# A nanobody against a Mucilaginibacter response regulator receiver domain

The starting design was a 114-residue nanobody (VHH), modelled against a response regulator receiver domain-containing protein from Mucilaginibacter. It sat across a strand and a neighbouring helix of the target. All structures and binding effects described here were inferred by computation, not observed in experiments.

Target sequence: MNLFIIDDDPFQHFIMEKMLTPHLTNPVDQVTHSDNADEILKFIEVNRSNADRLPDIIFLDLNMPIMNGWDFLERYKRIQQKITKLIPIYIISSSIDSRDISRLKKYTSVKDYVLKPVTRPALEKIFDTGAANAIQADLNDQ

Starting nanobody: QVQLVESGGGLVQVGGSLRLSCVVSGSISNFITMGWYRQAPGKRREMVADIFSSGSISYAGSVKGRFTISRDNAKKTSYLQMNNVKPEDTGVYYCRLQREGDYWGQGTQVTVSS

A model of the two together, with the target as the first chain:
């Protein structure tokens, strides 16, 4: 399983590293840590036809400088139909209100949100759901 | 013209260390990633490590905690420090630079022996 984590907070990356262990139901084969949403979008766009280089799951922080998570979602929306792989996006945020939830529903790639601090049970639930989706995506890509 | 030249491959004992280098000649303007890939006999070429122009880094799970990628912008060089090597690390290691397309080095052989 290939994960992208997009967050400007180094502590969030540290927490995620500690929770991503070989003991999870679905082993994580690759993790990309980035604080630069624009660079990740460029990477996804140039690799849109190469499923092996694309993530299986994106964890996205909404509140980042320069290019925030909402900007990411808008630009991702414009390219997602050209991407050969279904990539679920999980929002990770310190706070999320009902306006945010309603807004997130407009993005079909967003599967759920998780409040910080992220917990191991929350990740295990995501990976159980993501494992089913990743298995189906792998069968379709073959 | 962009050309990539790997060096530092060779024979290394299980549990040992080896440092690979990749020098880029030509322009590296607007690159997205620079990285290392490997291919074992009879297997597909696989990603080992990537470093983005911003400095963000990605590792394959099989090498995480053992390998370290770095780069020196002034020298246009990327490095792969291989520590605690295992037999499964044996293969040809290729340096890669990605913009819109890929640029590859010729590869350097790494052989891990017990």
């Amino acid at each position: 399983m290939n994960l992208f984590i997009i967050d400007d907070d180094p502590f969030q990356h540290f927490i995620m590293e500690k929770m991503l262990t070989p003991h999870l139901t679905n082993p994580v084969d690759q993790v990309t840590h980035s604080d630069n949403a624009d660079e990740i979008l460029k990477f996804i766009e140039v690799n849109r036809s190469n499923a092996d280089r694309l993530p299986d799951i994106i964890f996205l922080d909404l509140n980042m400088p320069i290019m925030n998570g909402w900007d990411f979602l808008e630009r991702y929306k414009r390219i997602q139909q050209k991407i050969t792989k279904l990539i679920p996006i999980y929002i990770i945020s310190s706070s999320i209100d009902s306006r945010d939830i309603s807004r997130l529903k407009k993005y079909t790639s967003v599967k759920d949100y998780v409040l910080k601090p992220v917990t191991r049970p929350a990740l295990e639930k995501i990976f159980d759901t993501g494992a089913a989706n990743a298995i189906q995506a792998d069968l379709n890509d073959q | 013209q962009v050309q990539l030249v790997e060096s530092g491959g060779g024979l290394v004992q299980v549990g040992g260390s080896l440092r690979l280098s990749c020098v880029v000649s030509g322009s590296i303007s607007n690159f997205i990633t620079m990285g290392w890939y490997r291919q074992a006999p009879g297997k597909r070429r696989e990603m080992v490590a990537d470093i983005f122009s911003s400095g963000s880094i990605s590792y394959a799970g099989s090498v995480k905690g053992r390998f370290t990628i770095s780069r020196d912008n002034a020298k246009k060089t990327s490095y792969l420090q291989m520590n605690n090597v295992k037999p499964e690390d044996t293969g040809v290691y290729y340096c890669r630079l990605q913009r819109e397309g890929d640029y590859w080095g010729q590869g350097t052989q790494v052989t891990v022996s017990s």

Residues are numbered sequentially along each chain, without an antibody numbering scheme. The nanobody's CDR2 ran along the target strand from Q30 to S34, and its F52 lay between that strand and the helix bearing target E39, I40 and F43. CDR1 touched the same helix at F43 and V46, while CDR3 reached target V46, N47 and R53. Framework residues R44 and K64 formed salt bridges with target D52 and E17, respectively.

Each mutant was made from the current lead, the best design up to that point, and compared with it.

## The CDR3 edge

The first swap was R99→K, at a CDR3 position where arginine only grazed target V46. The mutant was predicted to bind far more tightly and became the current lead. Lysine kept the positive charge and made equally marginal contact with V46, so the contacts did not explain the gain.

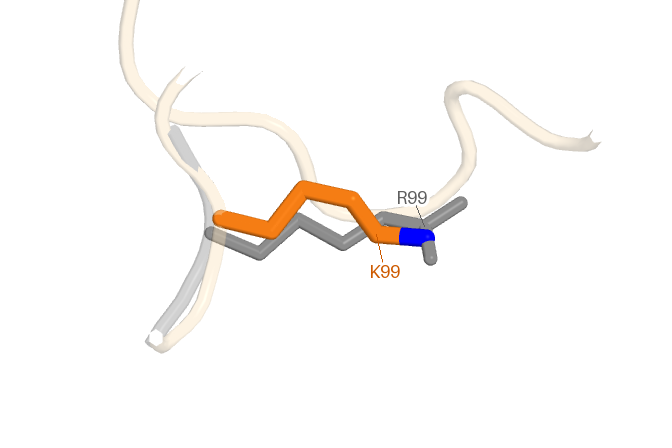
R99→K, with no target residue near enough to draw; close-ups show the old side chain in gray, the new one in orange and target residues in blue. Throughout, dashed lines are the polar contacts of just the one model drawn; only those that persist from model to model count as bonds in the text.

## CDR2 along the target strand

I57→L and Y59→M were introduced together in CDR2. The backbone of I57 hydrogen-bonded to that of target H33, and the backbone of Y59 to that of target V31. The pair was predicted to stabilize the complex, and both swaps were carried forward. The same backbone bonds remained. The new side chains may have let the paired strands settle more comfortably, but neither swap could be credited separately.

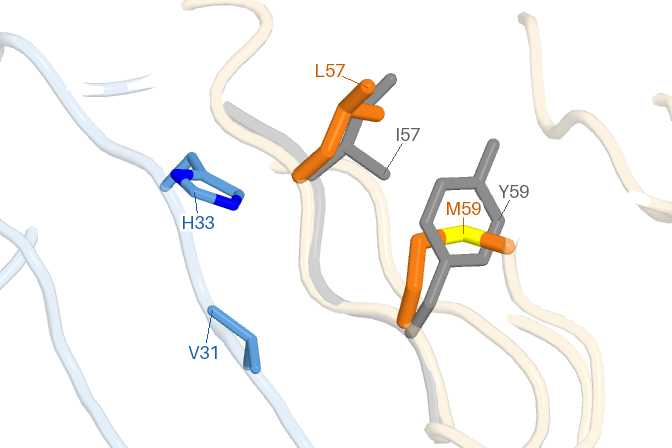
I57→L and Y59→M beside target V31 and H33.

Between those positions, S58→V replaced a serine that lay against target T32 and hydrogen-bonded to it. This swap was expected to hurt badly and was dropped. Valine touched target Q30 and T32 but had no hydroxyl to supply the bond. Nearby, nanobody S56 lost its hold on target S34, and nanobody S54 lost contact with target N36. A small polar side chain apparently suited this closely paired stretch better than a branched hydrocarbon.

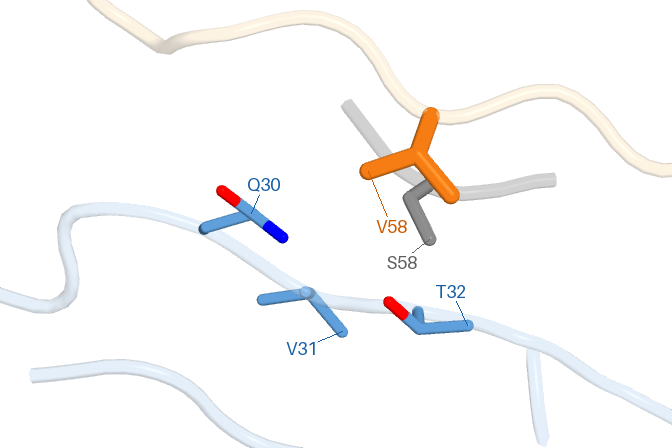
S58→V with target Q30, V31 and T32.

F52→L exchanged the CDR2 aromatic ring that nestled among target T32, E39, I40 and F43. Binding was predicted to weaken sharply. Leucine reached only E39, and a new contact between nanobody S58 and target Q30 did not compensate. Although both side chains are hydrophobic, the broad ring was probably needed to span the space between strand and helix.

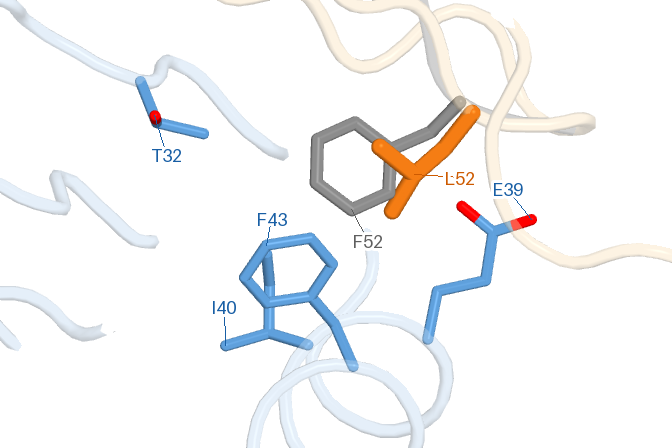
F52→L among target T32, E39, I40 and F43.

The next mutant carried L57→T, at the residue whose backbone paired with target H33. It ranked far worse than the current lead. The backbone bond survived, and hydrogen bonds appeared from nanobody S58 to target Q30 and from nanobody K64 to the backbone of target L20. However, nanobody S54 no longer touched target N36. The smaller, more polar threonine may have supported CDR2 less well than leucine.

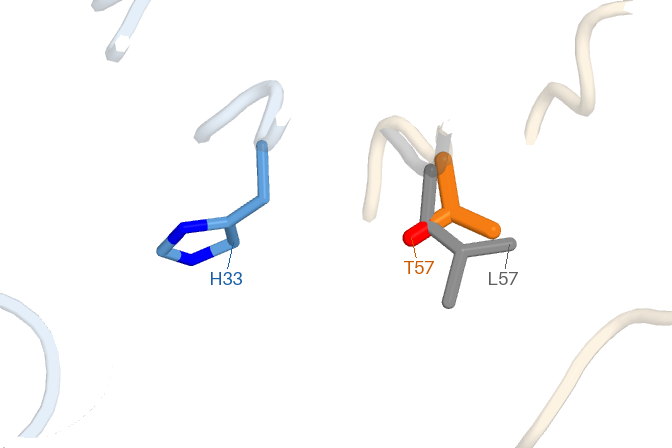
L57→T opposite target H33.

## CDR1 and CDR2 around the target helix

In CDR1, T33→I altered a threonine resting on target F43. The swap was predicted to destabilize the complex considerably, so threonine stayed. Isoleucine still touched F43, and nanobody S58 gained a hydrogen bond to target Q30, leaving no obvious cause among the contacts. A greasier side chain was not automatically a better partner for an aromatic ring.

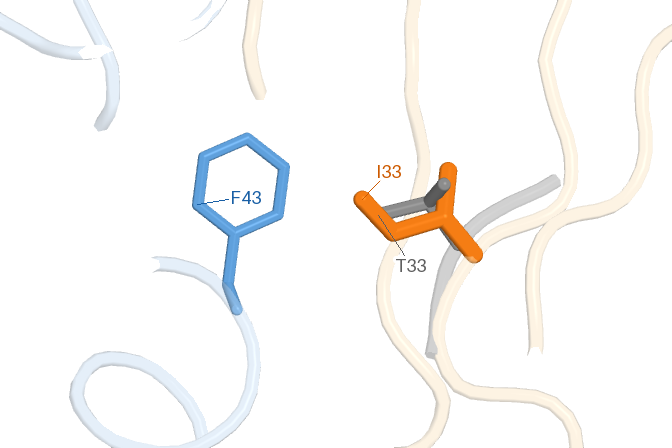
T33→I next to target F43.

S56→V changed a CDR2 serine that both touched and hydrogen-bonded to target S34. The mutant was predicted to bind more weakly and was set aside. Valine kept the contact without the bond. The nanobody also lost the backbone pairing of L57 with target H33, the bond from S53 to target E39 and the contact of S54 with target N36, although its S62 now met target P27. The serine hydroxyl probably helped hold this end of CDR2 in place.

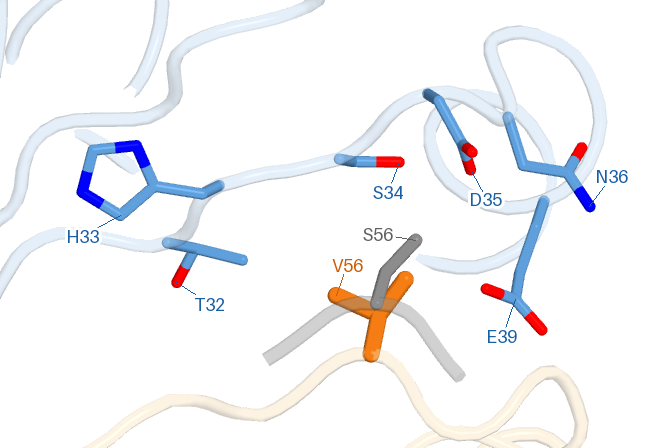
S56→V near the target stretch from T32 to N36, and E39.

F52→H and L57→F were then combined, changing the ring that contacted target T32, E39, I40 and F43 along with the residue paired to target H33. This mutant ranked much worse. No reliable binding pose emerged, so its contacts could not be read. A polar histidine might have suited the largely hydrophobic site poorly, or phenylalanine might have crowded the strand; the two effects could not be separated.

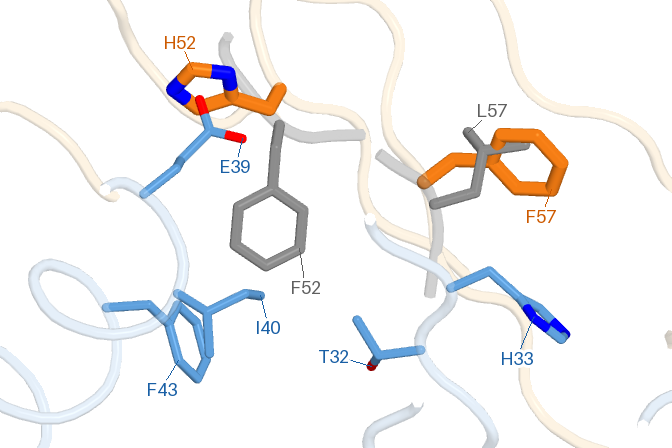
F52→H and L57→F, laid onto the current lead's pose, with target T32, H33, E39, I40 and F43.

The CDR1 swap I32→Y replaced an isoleucine lying across target F43 and V46. A large loss of binding strength was predicted. Tyrosine retained V46 but lost F43, and the salt bridge to target R53 shifted from nanobody D102 to nanobody D50. The long, flat side chain seemed unable to cover both helix residues as compact isoleucine had.

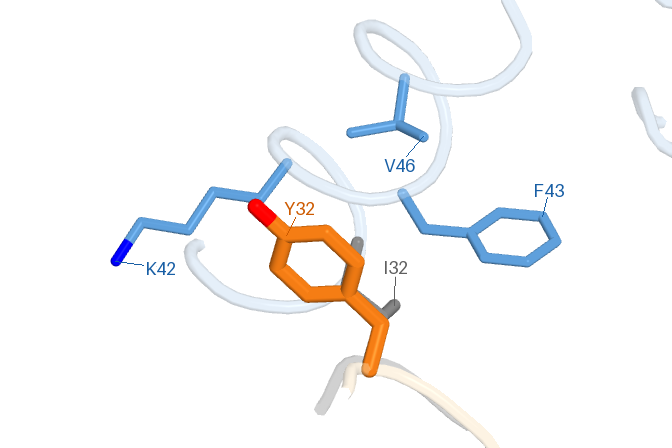
I32→Y against target K42, F43 and V46.

Another mutant paired I32→R with S53→V. Here I32 had covered target F43 and V46, while S53 in CDR2 had made a backbone hydrogen bond to target E39. The combination was expected to hurt substantially. Valine preserved that bond, and nanobody K64 gained one to the backbone of target E17, but arginine, like tyrosine, touched only V46. Losing F43 was a plausible cause, though the valine could also have contributed.

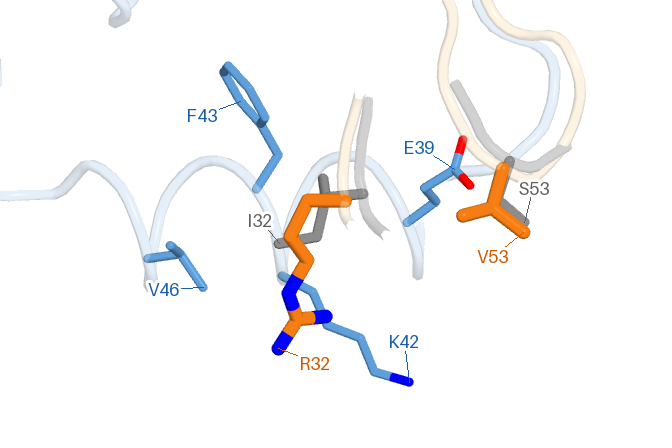
I32→R and S53→V with target E39, K42, F43 and V46.

## The CDR2 turn and adjoining strand

S54→D was tested with M59→V. The serine had touched target N36 and hydrogen-bonded to target E39 through both backbone and side chain, while the methionine's backbone had paired with target V31. Together the swaps were predicted to destabilize the complex severely, and the model found no convincing pose. Aspartate would have brought negative charge close to target D35 and E39, making repulsion a reasonable suspect, but its effect was not isolated from that of valine.

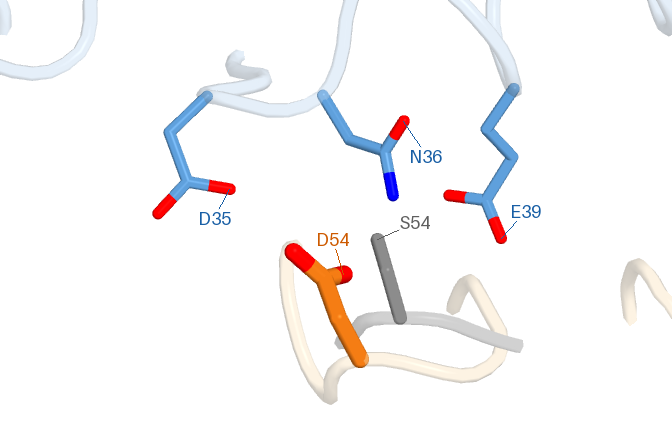
S54→D, laid onto the current lead's pose, near target D35, N36 and E39.

L57→A cut the side chain back to a methyl group at the position backbone-bonded to target H33. The mutant ranked far below the current lead. Alanine merely brushed target V31, T32 and H33, and the backbone bond was gone. The nanobody also lost contacts from F52 to target T32, from S53 to target E39 and from S54 to target N36. These scattered losses suggested that leucine's bulk helped position the whole loop.

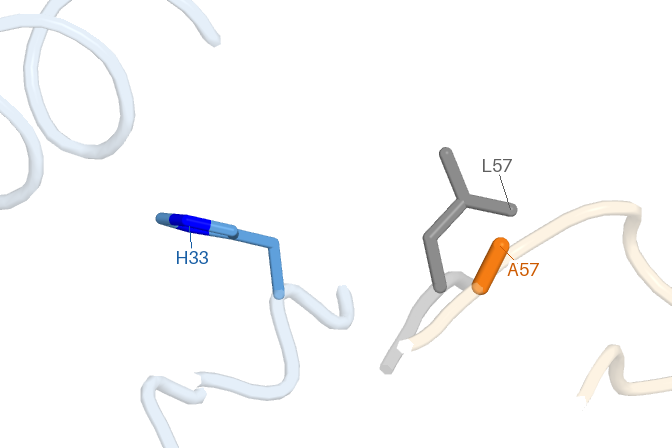
L57→A across from target H33.

L57→G removed the side chain altogether from the same partner of target H33. Much weaker binding was predicted. Glycine kept the strand bond, yet nanobody S53 and S54 lost their backbone bonds to target E39, and S54 again parted from target N36. Threonine, alanine and glycine had thus all loosened the turn, whether or not the H33 bond survived. A larger aliphatic side chain probably steadied CDR2.

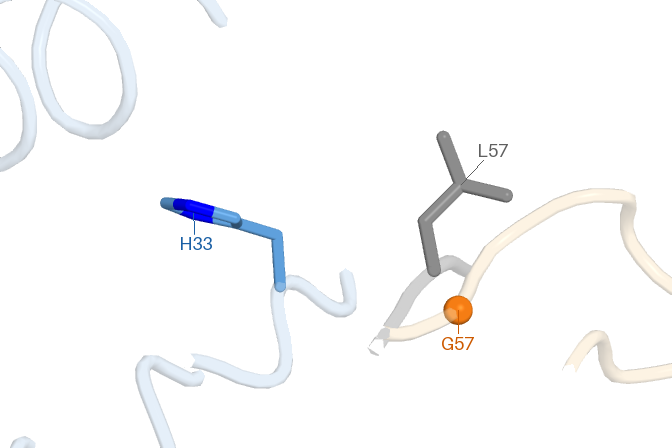
L57→G facing target H33.

With S58→P, proline took the place of the serine that touched and hydrogen-bonded to target T32. This was expected to hurt greatly, and no dependable pose was obtained. Proline lacks both a hydroxyl and a backbone NH, and its ring restricts the chain. It probably disrupted the strand pairing on top of removing the bond that valine had also forfeited.

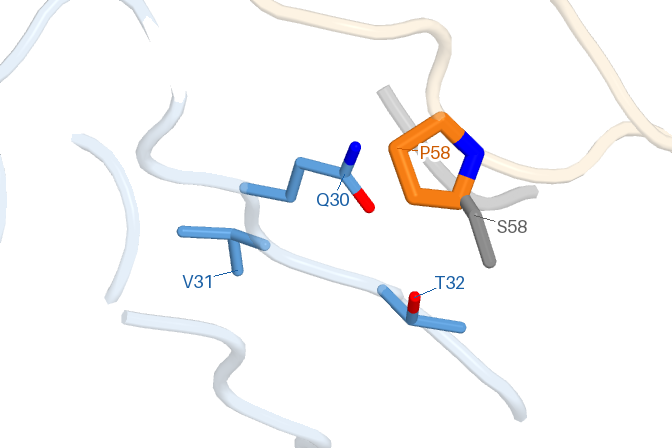
S58→P, laid onto the current lead's pose, with target Q30, V31 and T32.

S54→K put a long, positively charged side chain where serine had touched target N36 and hydrogen-bonded to target E39. The swap was predicted to strengthen binding, and this mutant became the current lead. Lysine lay against N36 and E39 and kept the backbone bond to E39. Nanobody S53 gave up its bond to that glutamate, but nanobody S56 now bonded to it through both backbone and side chain. Nanobody D50 also formed a salt bridge with target R53. Positive charge likely suited this acidic patch, although lysine itself made no salt bridge.

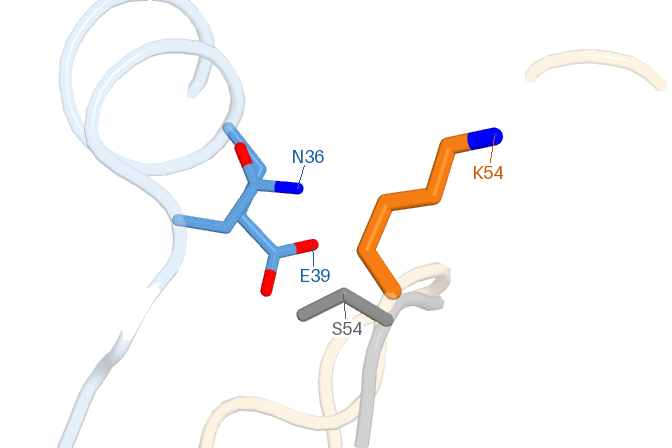
S54→K beside target N36 and E39.

S56→V was tried in this new background, where the serine touched target S34 and hydrogen-bonded to both S34 and E39. This time the mutant ranked far worse, and serine was retained. Valine kept only the contact with S34. Nanobody S53 took over bonding to target E39, but nanobody K54 lost target N36 and nanobody L57 lost its pairing with target H33. The penalty was larger than before, perhaps because S56 now tied the turn to both strand and helix.

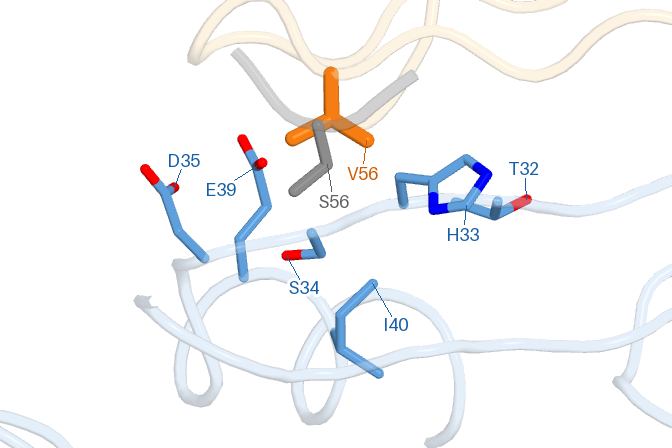
S56→V near the target stretch from T32 to D35, and E39 and I40.

## The hydrophobic patch around target F43

I32→R and F52→H together changed the CDR1 residue covering target F43 and V46 and the CDR2 ring contacting target T32, E39, I40 and F43. The mutant was predicted to bind far more weakly and could not be placed on the target with confidence. Both swaps brought polar groups to a largely nonpolar surface, which probably undermined its packing. Neither had been tested alone, so their shares of the loss remained unknown.

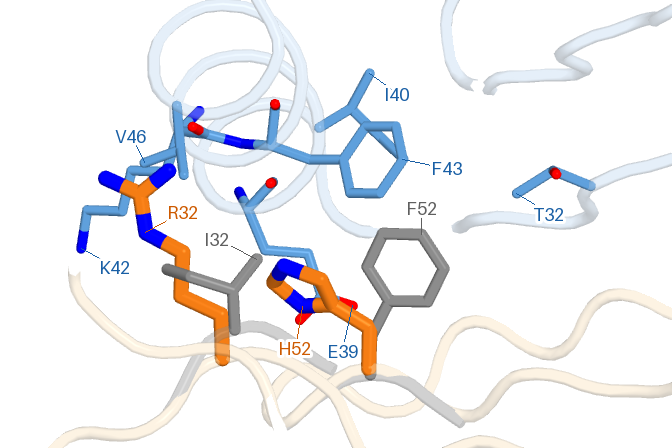
I32→R and F52→H, laid onto the current lead's pose, with target T32, E39, I40, K42, F43 and V46.

## What the target asks of a binder

The best design overall carried S54→K, I57→L, Y59→M and R99→K. It ranked far better than the starting nanobody, and its interface was predicted with confidence.

Final nanobody: QVQLVESGGGLVQVGGSLRLSCVVSGSISNFITMGWYRQAPGKRREMVADIFSKGSLSMAGSVKGRFTISRDNAKKTSYLQMNNVKPEDTGVYYCRLQKEGDYWGQGTQVTVSS

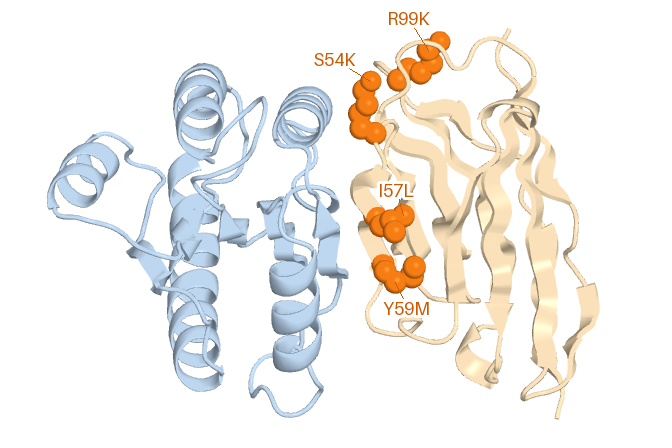
The whole final complex, with the target in pale blue, the nanobody in pale orange and side chains that differ from the start as orange spheres.

The predictions favored well-fitted packing around target F43: an aromatic phenylalanine at nanobody position 52, a compact hydrophobic isoleucine at 32 and the small threonine at 33. Along the target strand, they favored backbone pairing through nanobody L57 and M59, with a sizeable aliphatic side chain at 57 and hydrogen-bonding serines at 56 and 58. Near target N36 and E39, they preferred lysine to serine at position 54. Lysine also outranked arginine at 99, for reasons the contacts did not reveal. At the rim, nanobody D50 and K64 formed salt bridges with target R53 and E17, though neither position was varied.

The predictions argued against leucine at nanobody position 52, tyrosine at 32, isoleucine at 33, small residues at 57, valine at 56 or 58, and proline at 58. Arginine at 32, histidine at 52 and aspartate at 54 also looked unpromising, but each was tested only alongside another swap.